# A helical minibinder against a PTS EIIA domain

The target was a PTS EIIA type-2 domain-containing protein, possibly a single domain of it. The site lay across helices and neighbouring loops, mixing exposed hydrophobic side chains with arginines.

Target sequence: MLTKYVSKNKILLNFEAKGYKQTLKKMLACSERENHVEIIDSIIERESLMPTALGKGVAIPRIVLDDKTGTEIILAISRKGINLNSLDRLPVKIVFLCLFSKTDTHSSILAQCLRLLNDDSIRTELFAVKTEDEVVQLIKEWEEE

Starting binder, 86 residues: DDDRDRRRRRRRIELDNYERAADASDELLDLYFEFNLENDPEFLSAFDKLRRRIRRIMIGGPSEDDVDRLERLFRRFKRRVERKNQ

Folding the sequences together gives this model.
């Protein structure tokens, strides 16, 4: 259940940023994790080879951290969009930043994020939410269907 | 009742396909860094073809055929890289 890893205090509505570095910096400010510079540099290096801004206005930047005790997902929704070098050249409006614990099955969690964000109705509903609680409830209802 | 069971099976298959594609993507990047492929022209063309394939199937939603083919191509690539570096 994705709702295990998504909490309202790690959801950033009306998010704005310019470029990937600023996006990650602002999102990591919500994280319990420190060493943000190293995390940002590592994510950007892997993004240069395999962008996770896959199209449809979504990106799922991710890293597996050896010393993290629990997986964190930080979610940002940007109505204006962010230029993250998307594959379809469109602004990214939803960012799921995944800080994976080594003890979790991160590929299974990532697969759930991908399936959620490839759902056209979910993306539309995420743009319409007004509160962080609505985001959590939306994901919960989608998973229970 | 039968409709609910079909939806659960389809969801499970979809999740498996995404998981397999994500695993291949992460393993491809790990191989790239582990064997320093940026400095090896022999493998750069094949690496680029694999990452373009992963991108295409992720955008479209990976099918079972997509991930079967991706995994076969990746295993061949991995064997080539490992053999040269033994």
């Amino acid at each position: 259940m994705l709702t295990k890893y998504v909490s309202k205090n790690k959801i950033l509505l009306n998010f704005e940023a310019k470029g990937y570095k600023q996006t990650l910096k602002k999102m990591l400010a919500c994280s319990e994790r420190e060493n943000h510079v190293e995390i940002i540099d590592s994510i950007i290096e892997r993004e240069s080879l395999m962008p996770t801004a896959l199209g449809k206005g979504v990106a799922i930047p991710r890293i597996v951290l050896d010393d993290k005790t629990g997986t964190e997902i930080i979610l940002a929704i940007s109505r204006k969009g962010i230029n993250l070098n998307s594959l379809d050249r469109l602004p990214v409006k939803i960012v799921f930043l995944c800080l994976f614990s080594k003890t979790d099955t991160h590929s299974s969690i990532l697969a759930q994020c991908l399936r959620l964000l490839n759902d056209d109705s979910i993306r539309t509903e995420l743009f319409a939410v007004k509160t962080e609680d609505e985001v959590v409830q939306l994901i919960k209802e989608w998973e229970e269907e | 009742d039968d409709d609910r069971d079909r939806r659960r099976r389809r969801r499970r298959i979809e999740l498996d396909n995404y998981e397999r594609a994500a695993d291949a993507s992460d393993e491809l990047l790990d191989l790239y860094f582990e064997f320093n492929l940026e400095n090896d022209p022999e493998f750069l063309s094949a690496f680029d073809k694999l990452r373009r394939r992963i991108r295409r199937i992720m955008i479209g939603g990976p099918s079972e055929d997509d991930v079967d083919r991706l995994e076969r191509l990746f295993r061949r690539f991995k064997r080539r890289v490992e053999r040269k570096n033994q």

All structures and outcomes here came from model predictions, not experiments.

Binder helix 1 ran from target R115 past S107 and R62 to R46 and L49, while helix 2 met target M50, L54, L87 and L114. Each trial mutated the running best, initially the starting binder, and was compared with it.

## Along both helices

Trial 1. L29V and I59E on the target: probable improvement. In helix 1, the smaller valine kept leucine's contacts with target R46, L49 and M50. In helix 2, E59 still touched target L54 and hydrogen-bonded to K56 through its backbone. These unchanged contacts did not explain the gain. Both mutations were carried forward.

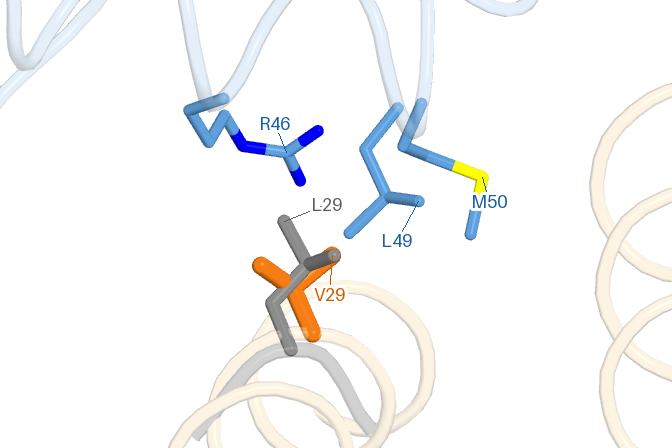
Binder L29V beside target R46, L49 and M50, with the old side chain gray, the new one orange and target residues blue. Dashes in these pictures mark polar contacts in a single prediction; a bond that most other predictions lack is treated as absent in the text.

Trial 2. For the L15F, S25L variant, binding probably deteriorated sharply. Binder L15 had rested on target Q112 and R115; phenylalanine lay against S108, A111 and Q112, leaving R115. L25 reached target M50, which serine had only grazed, and binder E19 lost its hydrogen bond to target S107. The added bulk may have unseated helix 1.

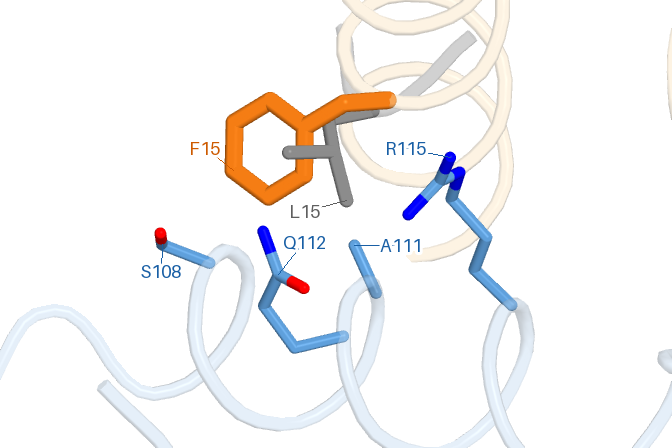
Binder L15F with target S108, A111, Q112 and R115.

Trial 3. With E19Q, D26E and L28M in place, the target was predicted to be engaged about as well as by the running best. Q19 hydrogen-bonded to target S108 as well as S107. The longer E26 kept the salt bridges to target R46 and R62 and reached H106 and L110, while M28 settled against target M50. The extra contacts brought no evident benefit, and the running best stayed.

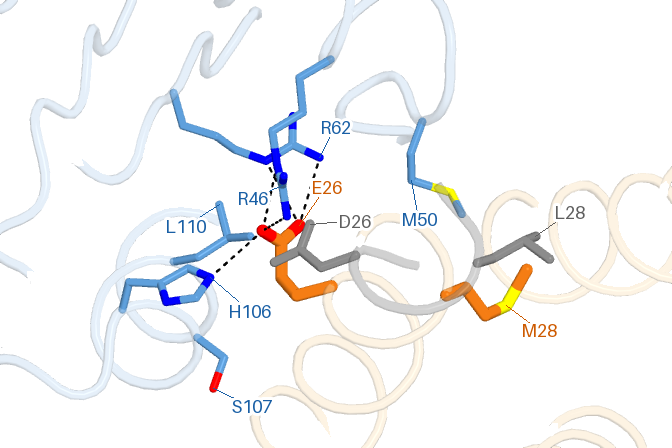
Binder D26E and L28M with target R46, M50, R62, H106 and L110.

## Around target R115

Trial 4. Y18M with E19Q was expected to weaken binding greatly. Binder Y18 had covered target A111, L114 and R115 and hydrogen-bonded to N118. Methionine, lacking the ring and hydroxyl, kept only A111 and L114. Q19 made no hydrogen bond to target S107 this time. Since E19Q had been tolerated in trial 3, losing the tyrosine was the likelier cause.

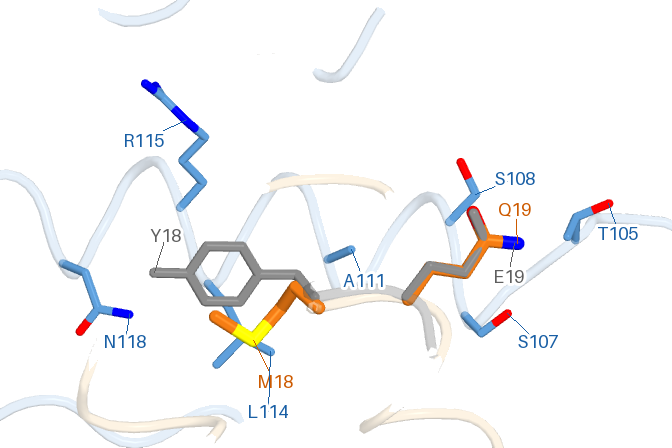
Binder Y18M and E19Q with target S107, S108, A111, L114, R115 and N118.

Trial 5. E14K and R55I on the target: probable severe impairment. Binder E14 had formed a salt bridge with target R115, whereas the like-charged lysine hardly met it. I55 touched target L87, as arginine had. The lost charge pair offered the simplest explanation.

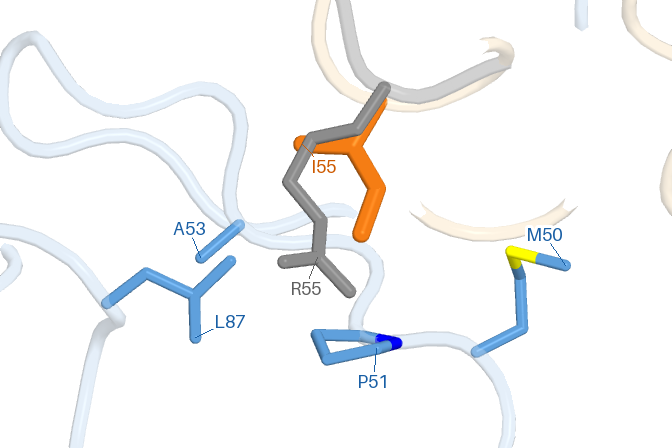
Binder R55I with target M50, P51, A53 and L87.

Trial 6. For the L15F, F33W variant, binding probably deteriorated. F15 again exchanged target R115 for S108 and A111, and the hydrogen bond from binder E19 moved from target S107 to S108. Farther along helix 1, W33 kept target L49 but touched R46 instead of E45. The repeated shift suggested that a ring fitted position 15 poorly.

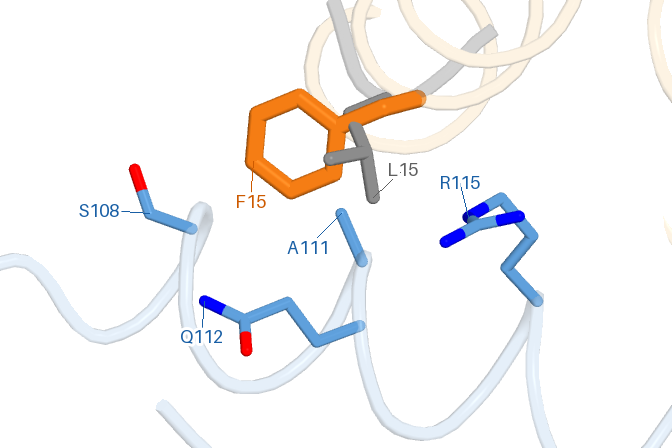
Binder L15F with target S108, A111, Q112 and R115.

## The span of helix 1 and its neighbours

Trial 7. With A22D and F33Q in place, predicted engagement matched that of the running best. D22 kept alanine's contact with target L110 and added a salt bridge to R62. Q33 stayed on target L49 but left E45. Either the effects cancelled or both were small; neither mutation was kept.

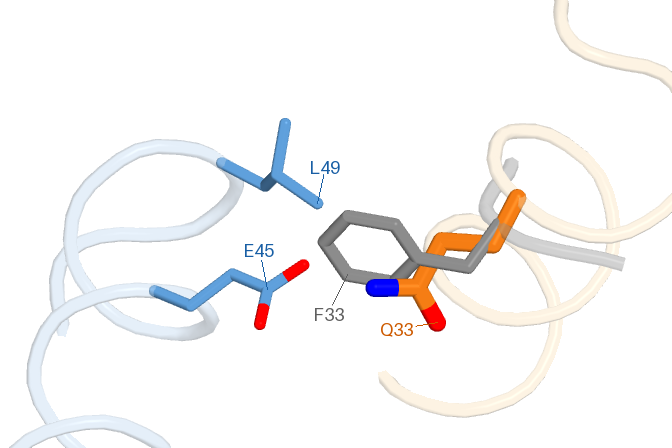
Binder F33Q with target E45 and L49.

Trial 8. E14D, Y18N and E59L were expected to weaken binding greatly. D14 had no stable contact, and N18 only brushed target L114 and N118. Both shorter side chains apparently fell short of target R115. L59 kept target L54 but lost the backbone hydrogen bond to K56, and binder E19 came away from target S107.

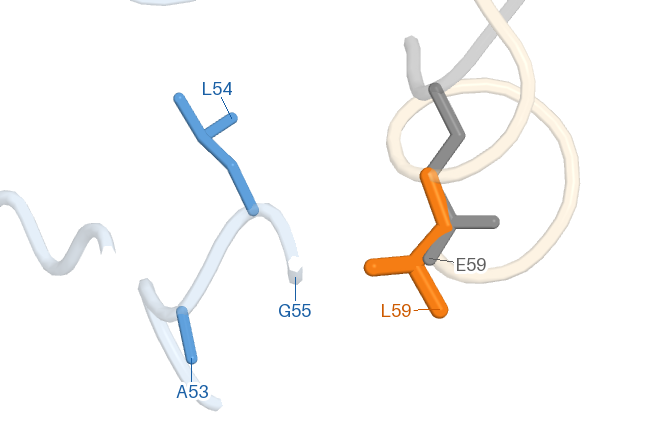
Binder E59L with target A53, L54 and G55.

Trial 9. E19R and F47L on the target: probable impairment. R19 lay against target S107 and S108 without glutamate's hydrogen bond. In helix 2, F47 had touched target L49, and the smaller leucine made no lasting contact. Either loss could have mattered.

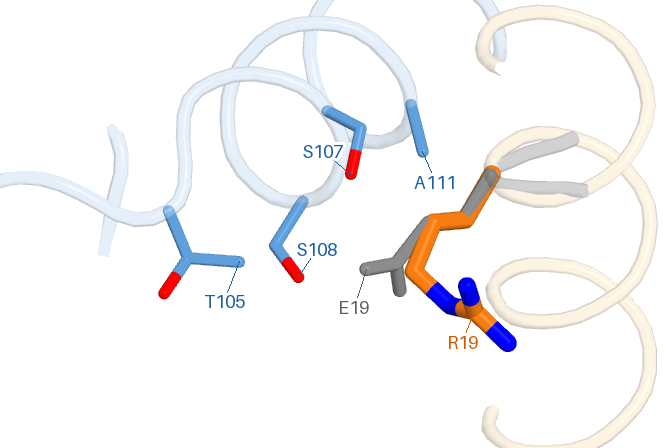
Binder E19R with target T105, S107, S108 and A111.

## Helix 2 and the facing end of helix 1

Trial 10. For the R55I, E59I variant, binding probably persisted about unchanged. I55 touched target P51 instead of L87, and I59 kept target L54 without the backbone bond to K56. Neither was kept, but the tolerance of R55I here pointed further to E14K as the problem in trial 5.

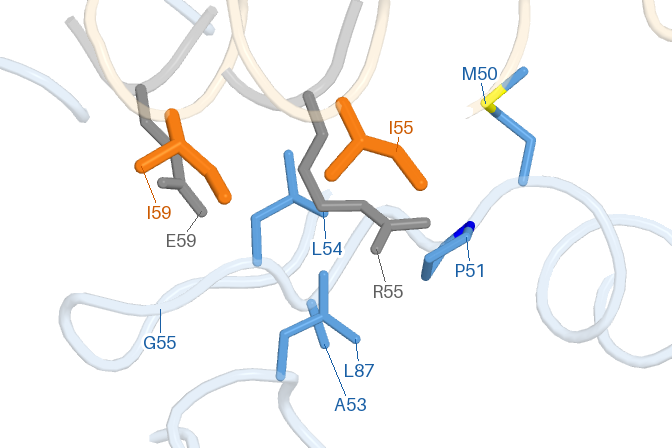
Binder R55I and E59I with target M50, P51, L54 and L87.

Trial 11. With L15P and L28I in place, the target was predicted to be engaged far worse than by the running best. P15 lost leucine's contacts with target Q112 and R115, and the salt bridge from binder E14 to target R115 disappeared. I28, like leucine, only skimmed target M50. Proline lacks the backbone NH that a helix needs, and plausibly distorted this stretch.

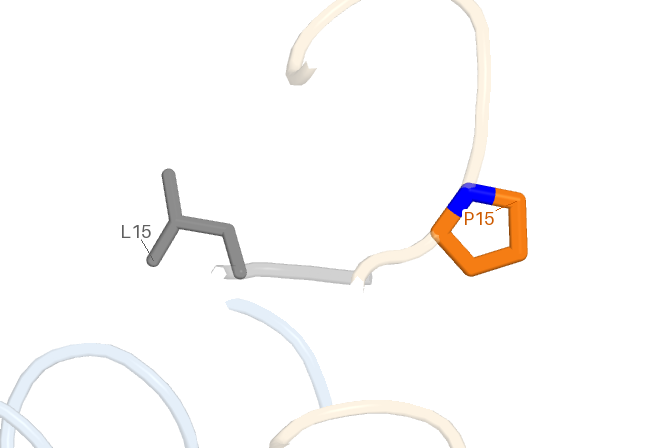
Binder L15P, with the old binder overlaid on the new pose and no target residue near enough to draw.

Trial 12. R55L with M58F was expected to improve binding. Where arginine had touched only target L87, L55 also met M50 and P51. F58 kept methionine's contact with target L114, added L54 and made a backbone hydrogen bond to N118. Fuller hydrophobic packing presumably outweighed the lost links from binder E19 to target S107 and from binder D26 to target R62. Both mutations were carried forward.

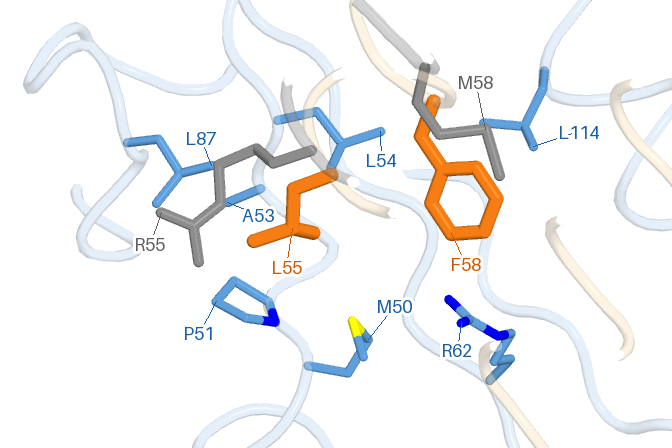
Binder R55L and M58F with target M50, P51, L54, L87 and L114.

## From target R62 to the S107 helix

Trial 13. R11K, A22D and E59R on the target: probable improvement. K11 remained near the like-charged target R115 and hydrogen-bonded to the backbone of E143. D22 added a salt bridge to target R62 and a hydrogen bond to S107. R59 traded the bond to target K56 for packing on L54 and a bond to its backbone. Binder D26 regained target R62, and binder S25 engaged target R46 and M50. The richer polar network may have helped, though A22D had brought no net gain in trial 7. All three were carried forward.

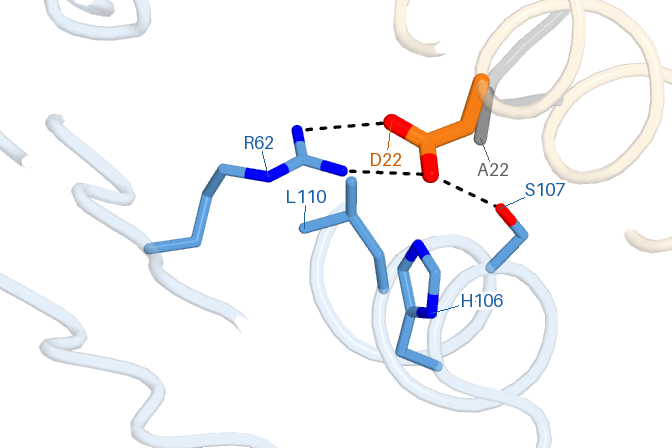
Binder A22D with target R62, H106, S107 and L110.

Trial 14. For the L15Y, E19S variant, binding probably deteriorated. Y15 hydrogen-bonded to target S108 but, like phenylalanine, gave up R115. The short S19 scarcely reached target S107 and S108, where glutamate had packed. Again an aromatic residue at position 15 accompanied a predicted loss.

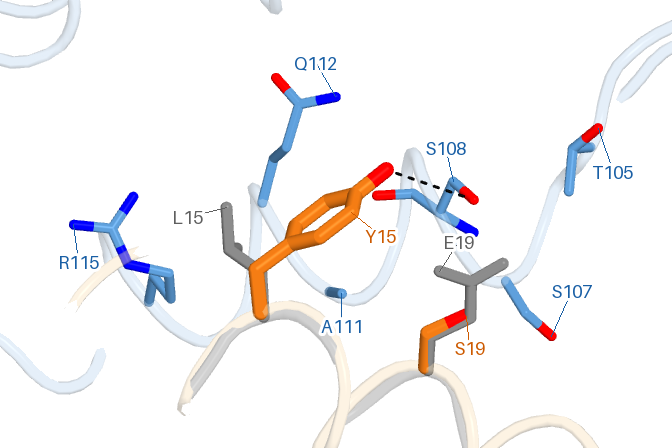
Binder L15Y and E19S with target S107, S108, A111, Q112 and R115.

## Target S107 and the L49 edge

Trial 15. With E19M, Y32I and F47M in place, predicted engagement was far worse than for the running best. M19 still met target S107 and S108, and I32 still met L49, while M47 lost phenylalanine's faint contact with target L49. Binder D22 lost its bond to target S107, and binder S25 left target M50. These modest changes did not fully explain so large a drop.

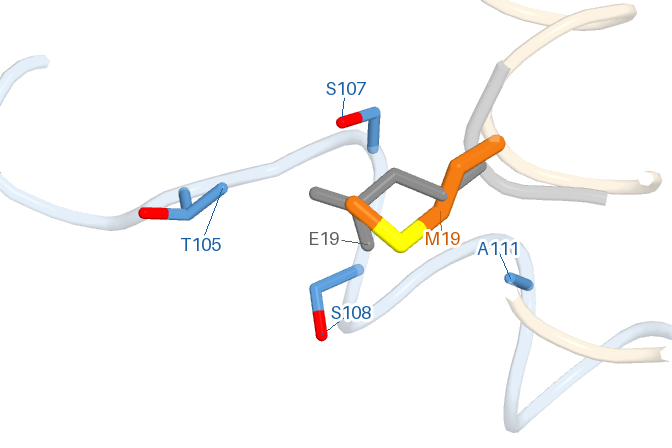
Binder E19M with target T105, S107, S108 and A111.

Trial 16. D23E with F33Q was expected to leave binding about as it was. E23 lost aspartate's hydrogen bond to target S107. Q33 kept target L49 and hydrogen-bonded to E45, where the ring had packed. Neither the old bond nor the ring seemed essential, and the running best stayed.

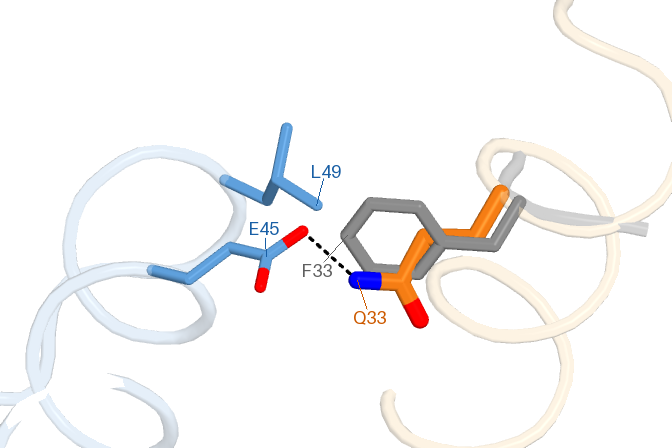
Binder F33Q with target E45 and L49.

Trial 17. E19A and D23E on the target: probable wash. A19 touched target S107 but no longer S108, and E23 again had little contact with S107. Glutamate at position 19 thus appeared dispensable in this design. Neither mutation was kept.

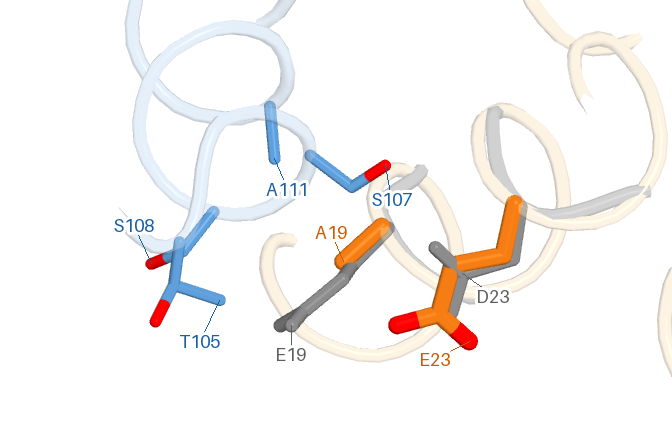
Binder E19A and D23E with target T105, S107, S108 and A111.

Trial 18. For the E19A, D23E, F33Q variant, binding probably persisted about unchanged. A19 and E23 behaved as in trial 17, and Q33 again bonded to target E45 while touching L49. That comparison isolated F33Q as roughly neutral. The running best stayed.

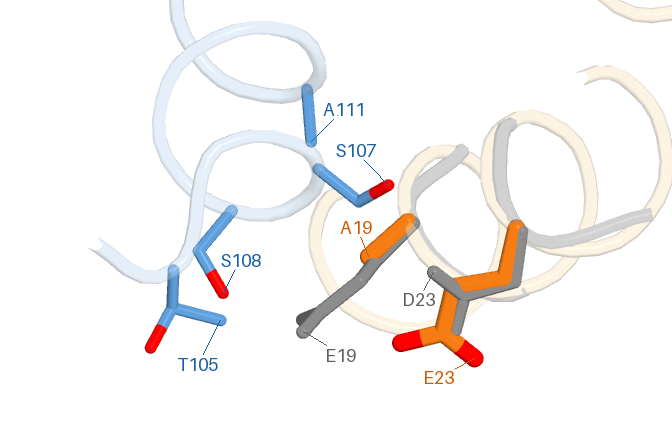
Binder E19A and D23E beside target S107, S108 and A111.

Trial 19. With E19N and Y32V in place, the target was predicted to be engaged worse than by the running best. N19 kept only target S107, as the tolerated alanine had. V32 still touched target L49, but binder S25 left target M50, as in trial 15. Losing tyrosine's broad ring may have mattered, although asparagine's poor helix propensity could also have contributed.

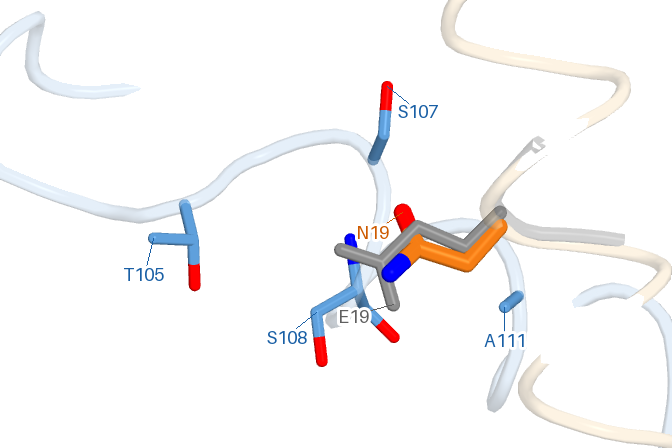
Binder E19N with target T105, S107, S108 and A111.

## The whole interface

The best design came from trial 13 and differed from the start by R11K, A22D, L29V, R55L, M58F and I59R. It was predicted to bind far better than the starting binder, with a confidently modelled interface.

Final binder: DDDRDRRRRRKRIELDNYERADDASDELVDLYFEFNLENDPEFLSAFDKLRRRILRIFRGGPSEDDVDRLERLFRRFKRRVERKNQ

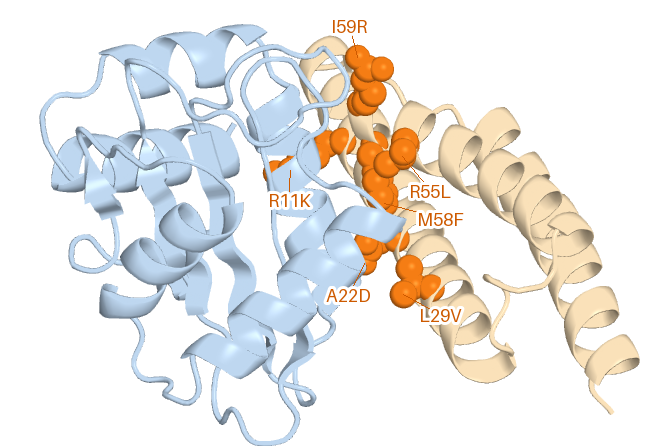
The final complex, with the target pale blue, the binder pale orange and side chains that differ from the start as orange spheres.

Around target R115, the predictions favored binder E14 for its charge and reach, L15 for its aliphatic fit, and Y18 for its ring and its hydrogen bond to target N118. At mid-helix they favored acids at binder positions 22 and 26, facing target R62 and R46, with compact V29 nearby. On helix 2 they favored hydrophobic L55 and F58 against target M50, P51, L54, L87 and L114. Binder K11 and R59 reached the target backbone, though their separate contributions were unresolved.

Binder positions 23 and 33 tolerated glutamate and glutamine respectively, and position 19 tolerated alanine or glutamine. The predictions argued against a reversed or shortened charge at binder position 14, rings or proline at 15, and smaller residues at 18. Less certainly, since these mutations always came with others, they argued against replacing the aromatic binder residues Y32 and F47 near target L49.